Q: What surface of the target does the binder cover? The target is a NadR/Ttd14 AAA domain-containing protein from Chloroflexota, and the design is a 77-residue minibinder.

Target: MRPRKPVKQAQQEKCPLIAVVGPCAAGKSLLVQALRARGYNAREVAQEHSYVPTMWQRVTHPDLLIYLDVSWQVACRRRPTDAGANWWAELSRRLRHARRHAHLYIHTDGLTPQEVLDRTLDFLKETIP

Starting binder: PSNGEWAKIEKELYEFGVRELNKLLEKYPEKAEKKEEFLKDIRFITKELLERMKEYGRSFEKAKEILKLLVKELVEN

Structure prediction before any mutation:
Amino acid sequence: MRPRKPVKQAQQEKCPLIAVVGPCAAGKSLLVQALRARGYNAREVAQEHSYVPTMWQRVTHPDLLIYLDVSWQVACRRRPTDAGANWWAELSRRLRHARRHAHLYIHTDGLTPQEVLDRTLDFLKETIP
Amino acid sequence: PSNGEWAKIEKELYEFGVRELNKLLEKYPEKAEKKEEFLKDIRFITKELLERMKEYGRSFEKAKEILKLLVKELVEN
């Protein structure tokens, strides 16, 4: 019987890095947790906190970018806050480059976390062999 | 590296970013009133770079190269 190949090398070759970005309250953490539970190399990137629009790309260098969007109205409903429309406009400005370059865009206003996950899994099945 | 060494690396990386910012503000003195805003962003970017150094094994020199590019983009855009 021949020795088995190291599992570590095979996993590295087949494990693309997935970055998830988007406004506050878009469901990034829930999606990342669900993807990691299924063995995906996923992480949240806090692009909404930096005025450098390319920060996500230059710092994280992901293979795939997922953008989870939400309207201000729905975001405030999900997480009530004192932050006003000006703050929300600044988030949008910080996120503009990531939004334009996303491989998957999901507008989450009318979607459950499970529906967001299901759409993401469909995308990943089509994109990662 | 130990926790103390990561704290030292974080400080050195941040200070490098500040030096790059100061050079750019000499070139663009009209941007100097935004210095506090820039410093906050550089602090945040430094923390993100530190986490990637831990996770990826990225070198300190590569992290400095990335930080320099991001500080330039921050000031010039």
């Amino acid at each position: 019987m021949r020795p088995r190949k190291p599992v570590k090398q095979a996993q590295q070759e087949k494990c693309p890095l997935i970055a998830v970005v988007g406004p506050c309250a878009a469901g990034k953490s829930l999606l990342v947790q669900a993807l990691r539970a299924r063995g995906y190399n996923a992480r949240e990137v806090a692009q909404e906190h930096s005025y450098v629009p390319t920060m996500w790309q230059r710092v994280t260098h992901p293979d795939l970018l997922i953008y989870l969007d939400v309207s201000w109205q729905v975001a405030c409903r999900r997480r009530p806050t004192d932050a006003g429309a000006n703050w929300w406009a600044e988030l949008s400005r910080r996120l503009r480059h990531a939004r334009r370059h996303a491989h998957l865009y999901i507008h989450t206003d009318g979607l459950t976390p499970q529906e967001v996950l299901d759409r993401t899994l469909d995308f990943l099945k089509e994109t990662i062999p | 590296p130990s926790n103390g060494e990561w704290a030292k690396i974080e400080k050195e990386l941040y200070e490098f970013g500040v030096r790059e910012l100061n050079k750019l503000l000499e070139k663009y003195p009209e941007k100097a009133e935004k210095k506090e805003e820039f410093l906050k962003d550089i602090r945040f970017i430094t923390k993100e770079l530190l986490e990637r150094m831990k996770e990826y094994g990225r070198s300190f020199e590569k992290a400095k190269e990335i930080l320099k590019l991001l500080v330039k983009e921050l000031v010039e855009n």

A: The binder's second and third helices lie across a strand, a loop and a short helix of the target, mainly from Arg43 to Thr60. This patch mixes hydrophobic Val52, Met55 and Val59 with positively charged Arg43 and Arg58. All structures and outcomes here are computed predictions, plausible but untested by measurement.

Q: The first round pairs Tyr56Asp with Leu70Phe. Binder Tyr56 touches target Leu17 and hydrogen-bonds to the Thr60 backbone, while Leu70 rests on target Val52, Met55 and Arg58. Is the variant worth synthesizing for tighter binding?

A: No, it is predicted to bind far worse, and no reliable pose emerges. Losing an aromatic ring or crowding position 70 could be responsible. The starting sequence remains the working design.

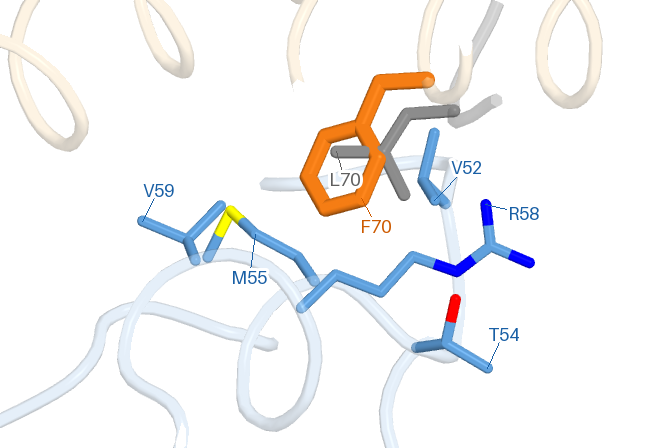
Leu70Phe beside target Val52, Met55 and Arg58, with the old side chain gray, the new one orange and target residues blue. Here and below, any dashes link polar atoms that lie close in one sampled model; only those that persist from model to model count as bonds in the text.

Q: Glu55, in the binder's second helix, forms a salt bridge with target Arg43. Would Glu55Pro make a stronger or weaker candidate?

A: Weaker, the prediction suggests. Proline only grazes Arg43, and binder Tyr56 loses its bond to target Thr60. Besides removing the charge, proline probably distorts the helix.

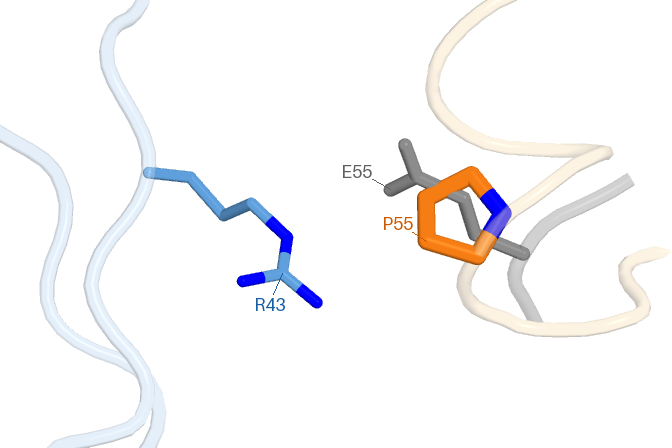
Glu55Pro beside target Arg43.

Q: Tyr56Arg replaces the ring that meets target Leu17 and Thr60. Is it predicted to bind more strongly?

A: No, more weakly. Arginine keeps both contacts and adds a hydrogen bond to the target's His61 backbone, so the contacts don't explain the decline.

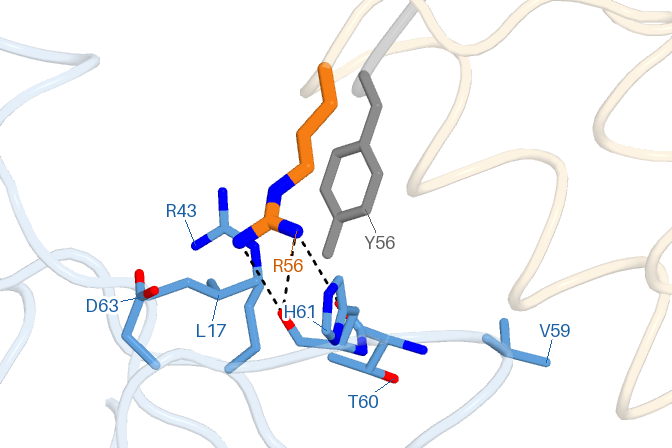
Tyr56Arg with target Leu17, Thr60 and His61.

Q: Binder Glu48 lies against target Met55, while Glu73 touches target Val52 and hydrogen-bonds to Thr54. Would Glu48Ile with Glu73Asp compromise the hold?

A: Yes, the predicted loss is large, with no dependable placement of the binder. Aspartate may be too short to reach Thr54, but the two substitutions cannot be separated.

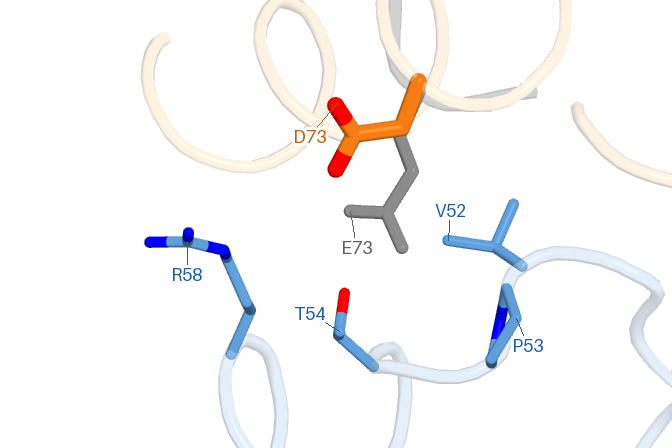
Glu73Asp overlaid on the earlier pose, near target Val52, Thr54 and Arg58.

Q: In the third helix, Ile66 leans on target Arg58, and Glu73 has that bond to target Thr54. Is Ile66Asn with Glu73Asn a gain, a loss or neutral?

A: A large predicted loss, again without a trustworthy pose. The pair removes a hydrophobic side chain and a negative charge near Arg58, and either might matter.

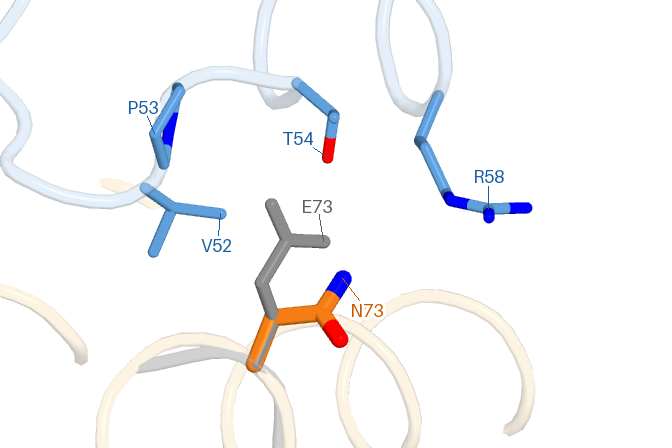
Glu73Asn overlaid on the earlier pose, near target Val52, Thr54 and Arg58.

Q: Ile66Met keeps that neighbour of target Arg58 hydrophobic. Is it tighter or looser than the working design?

A: Looser, as modelled. Methionine settles against target Val59 instead. The branched, less flexible isoleucine may fit this spot better.

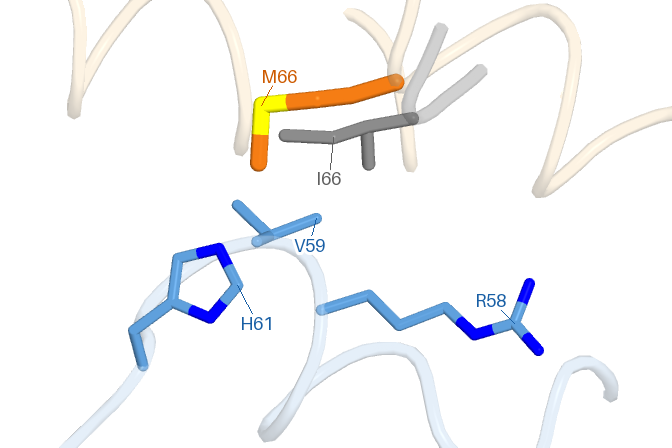
Ile66Met with target Arg58, Val59 and His61.

Q: The binder's own Arg58, in a loop, hydrogen-bonds to the backbone of target Val59. Is Arg58Glu worth making for tighter binding?

A: No, it is expected to bind worse. Glutamate finds no lasting partner, and nearby bonds rearrange, with binder Tyr56 switching from target Thr60 to Asn41. The lost bonds or the new negative charge could be the cause.

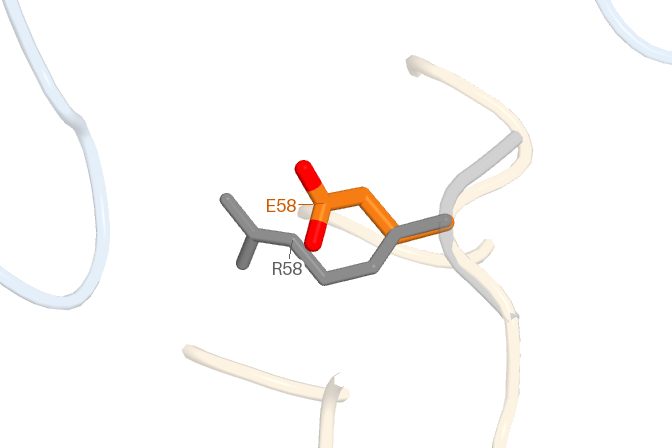
Arg58Glu with the old binder overlaid on the new pose and no target residue close enough to draw.

Q: Ile66Glu puts an acid where isoleucine meets target Arg58. Is that a stronger or weaker candidate?

A: Much weaker in the prediction, which yields no convincing pose. An opposite charge nearby does not guarantee a salt bridge. Taken with methionine's result, this suggests that position 66 needs both hydrophobicity and a particular shape.

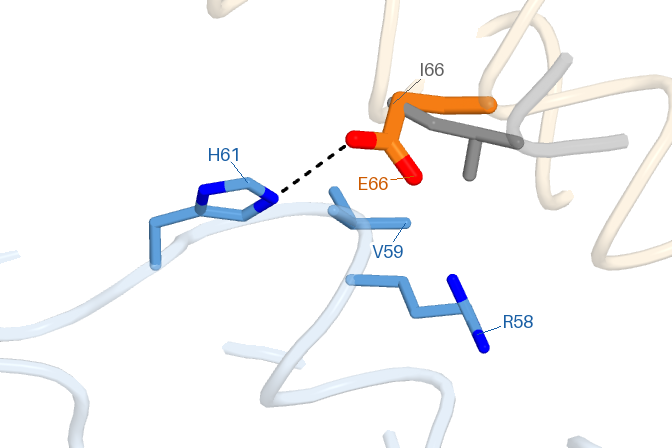
Ile66Glu with target Arg58, Val59 and His61.

Q: Binder Arg52, in the second helix, touches target Val59 and sits close to target Arg43. Is Arg52Glu predicted to bind more strongly?

A: Yes, it is. Glu52 forms a salt bridge with Arg43 and contacts Val59 and Thr60. Binder Glu48 also pairs with Arg43, while Glu55 lets go of it. Turning repulsion into attraction is the likely reason, and Arg52Glu enters the working design.

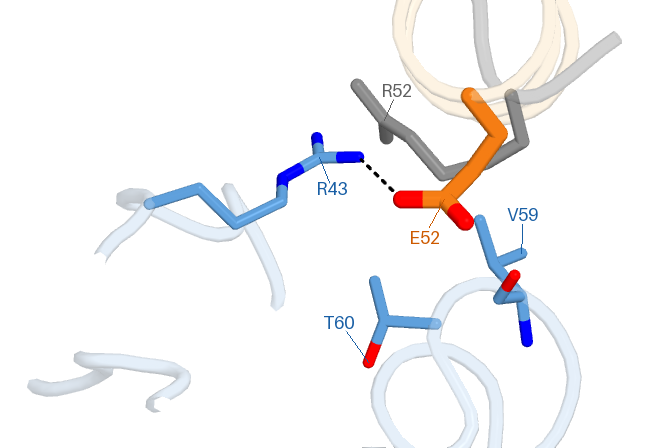
Arg52Glu with target Arg43, Val59 and Thr60.

Q: Binder Ile45 now only brushes target Ser50, Val52 and Met55. Would Ile45Val compromise the hold?

A: Yes, and severely, according to the prediction. Valine still skims Ser50 and Met55, and so small a contact change doesn't explain the drop. Isoleucine may support the binder's own packing.

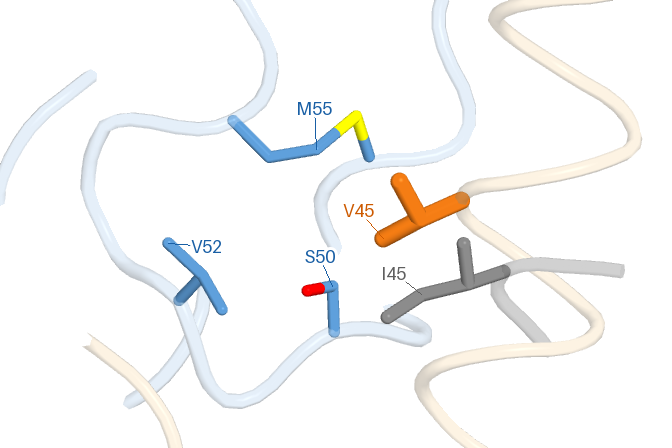
Ile45Val with target Ser50, Val52 and Met55.

Q: One helical turn along, Leu49 presses against target Val59. Is Leu49Gly a gain, a loss or neutral?

A: A predicted loss. Glycine hardly reaches Val59, and contacts from binder Glu48 to target Ala46 and from Leu70 to target Met55 disappear. It probably leaves a gap and loosens the helix.

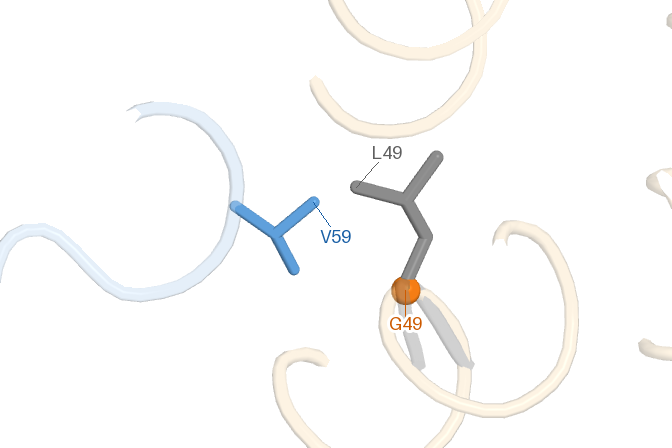
Leu49Gly beside target Val59.

Q: Glu37, earlier in the second helix, makes only glancing contact with target Tyr51. Is Glu37Phe tighter or looser than the working design?

A: Tighter, by prediction. Phenylalanine lies against Tyr51, and binder Glu48 and Glu52 make further contact with target Arg43. An aromatic ring likely covers the tyrosine better than a carboxylate can. Glu37Phe is carried forward alongside Arg52Glu.

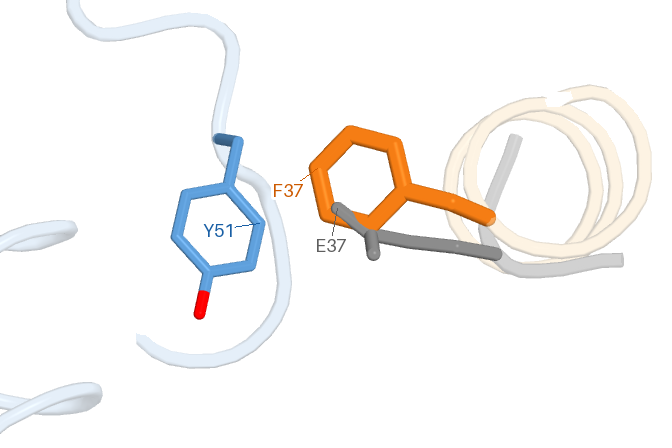
Glu37Phe beside target Tyr51.

Q: Binder Glu52 bridges to target Arg43 and touches Val59 and Thr60, while binder Arg58 bonds to the Val59 backbone. Is Glu52Pro with Arg58Glu worth synthesizing?

A: No, its computed binding is far worse. Pro52 keeps only the Val59 contact, and Glu58 has no stable partner. Arg58Glu was already unfavorable alone, and a lost salt bridge and strained helix plausibly add to that.

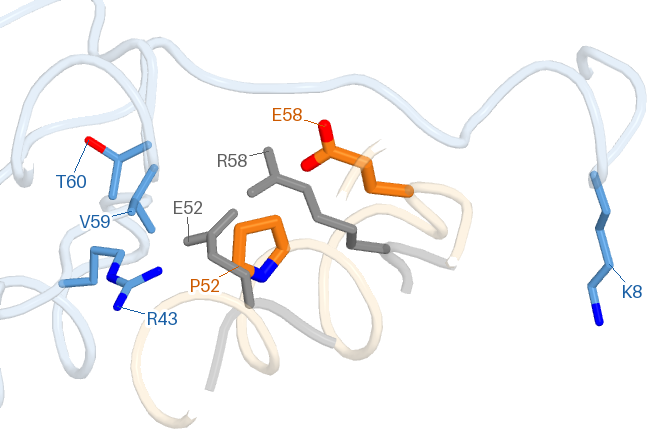
Glu52Pro and Arg58Glu with target Arg43, Val59 and Thr60.

Q: Binder Glu48 now pairs with target Arg43, bonds to the Ala46 backbone and touches Val45 and Met55. Leu70 sits on target Met55 and Arg58. Is Glu48Tyr with Leu70Trp stronger or weaker?

A: Far weaker, as predicted, with no well-defined complex. Large rings may not fit these sites, and tyrosine gives up the salt bridge, though neither substitution is tested alone.

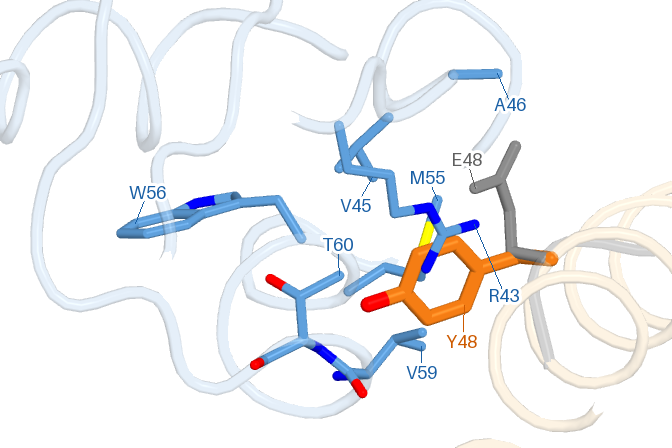
Glu48Tyr overlaid on the earlier pose, near target Arg43, Ala46 and Met55.

Q: The next round combines Leu49Asp and Leu70Lys, replacing the leucines that cover target Val59, Met55 and Arg58. Is it predicted to bind more strongly?

A: No, much more weakly, and the binder's position becomes uncertain. Burying charges against hydrophobic residues is probably costly, and lysine might also repel target Arg58.

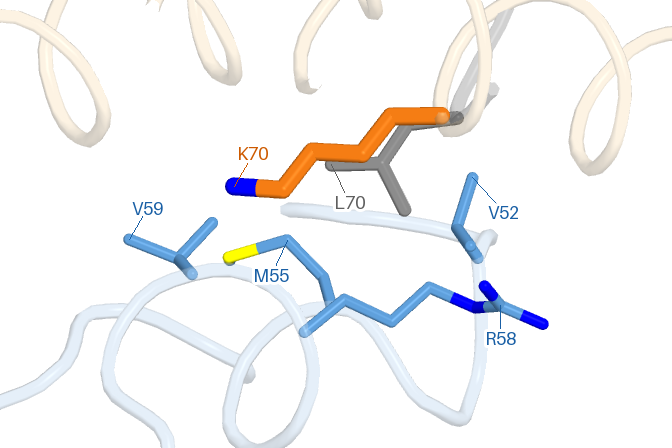
Leu70Lys overlaid on the earlier pose, near target Met55, Arg58 and Val59.

Q: Would Glu52Trp with Leu70Tyr compromise the hold? They replace an acid paired with target Arg43 and the leucine on target Met55 and Arg58.

A: Yes, the modelled hold is far poorer. Trp52 touches target Leu17, Arg43, Val59 and Thr60, without a salt bridge. Tyr70 meets target Val52 and Met55 and bonds to Ser50, while binder Asp41 loses its bonds to Ser50 and Tyr51. The new contacts apparently cannot repay the lost polar ones.

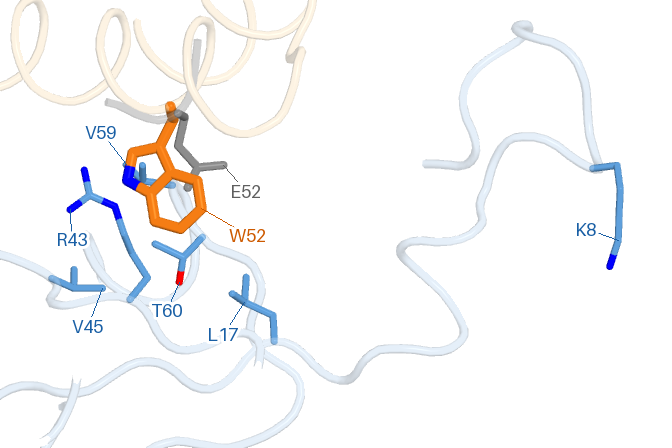
Glu52Trp with target Leu17, Arg43, Val59 and Thr60.

Q: In the second helix, Phe44 rests on target His49 and Glu51 on target Arg43. Is Phe44Asn with Glu51Lys a gain, a loss or neutral?

A: A predicted gain. Asn44 stays against His49 and hydrogen-bonds to its backbone, and Lys51 bonds to the backbone of target Glu44. Binder Tyr56 gains a bond to target Arg36, although Glu48 loses its links to Arg43. The new hydrogen bonds may outweigh that loss, but neither substitution can be credited alone. Both join the working design.

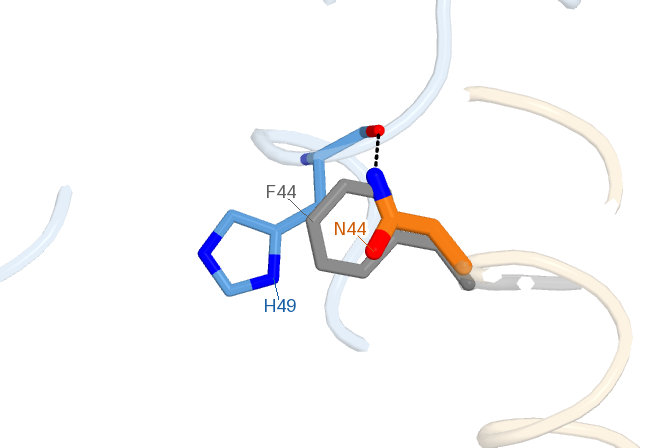
Phe44Asn beside target His49.

Q: Arg58Leu replaces the binder's loop arginine, which bonds to the backbone of target Val59. Is it tighter or looser?

A: Neither, since predicted affinity is about the same. Leucine makes no persistent target contact, so the bond seems dispensable here. Glutamate's earlier penalty may therefore reflect its charge, though the surrounding sequence differs. The working design keeps arginine.

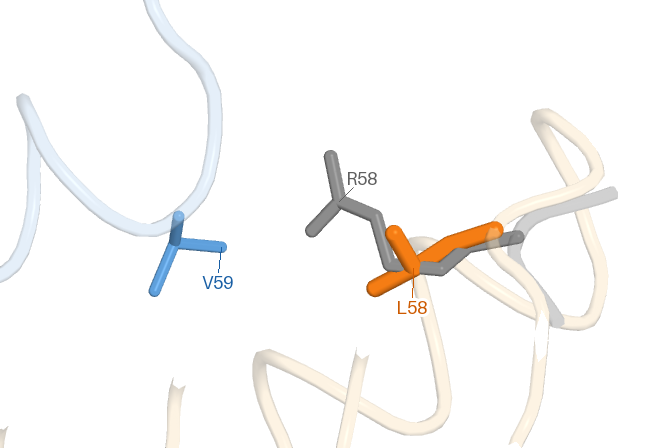
Arg58Leu beside target Val59.

Q: Which design comes out best overall?

A: The one carrying Glu37Phe, Phe44Asn, Glu51Lys and Arg52Glu, all in the second helix. It is predicted to bind far better than the start, with a confidently modelled interface.

Its sequence: PSNGEWAKIEKELYEFGVRELNKLLEKYPEKAEKKEFFLKDIRNITKELLKEMKEYGRSFEKAKEILKLLVKELVEN

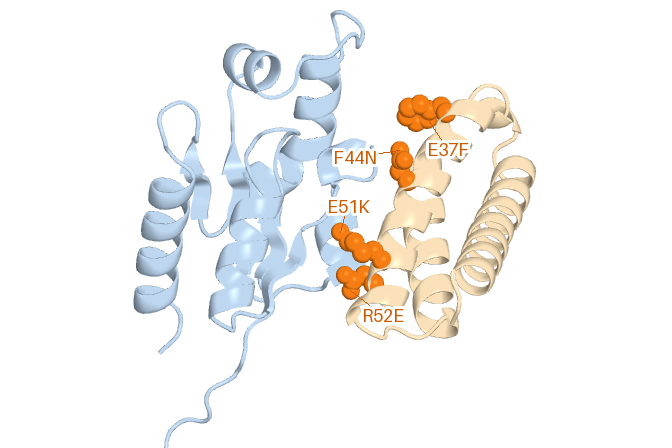
The whole final complex, with the target pale blue, the binder pale orange and the side chains of Glu37Phe, Phe44Asn, Glu51Lys and Arg52Glu as orange spheres.

Q: What does this target want from a binder?

A: The predictions favor an acid at binder position 52, facing target Arg43, and an aromatic ring at 37, against target Tyr51. Each is supported by a single substitution. They also favor polar side chains that reach the target's backbone: Asp41 to Tyr51, Glu48 to Ala46 and, tested only as a pair, Asn44 to His49 and Lys51 to Glu44.

Around target Val52, Met55, Arg58 and Val59, they favor keeping the binder's aliphatic residues. Ile45, Leu49 and Ile66 each fare worse when replaced alone. Leu70, and Glu73 with its final bonds to target Thr54 and Arg58, also look worth keeping, though that evidence comes from paired substitutions. Binder position 56 prefers tyrosine to the charged residues tried, while 58 accepts arginine or leucine.

The predictions argue against proline in the second helix, a positive charge at 52, an acid at 58, and shrinking or charging the aliphatic residues. Every variant with an aromatic ring at 70 also fares far worse, even one that gains new contacts.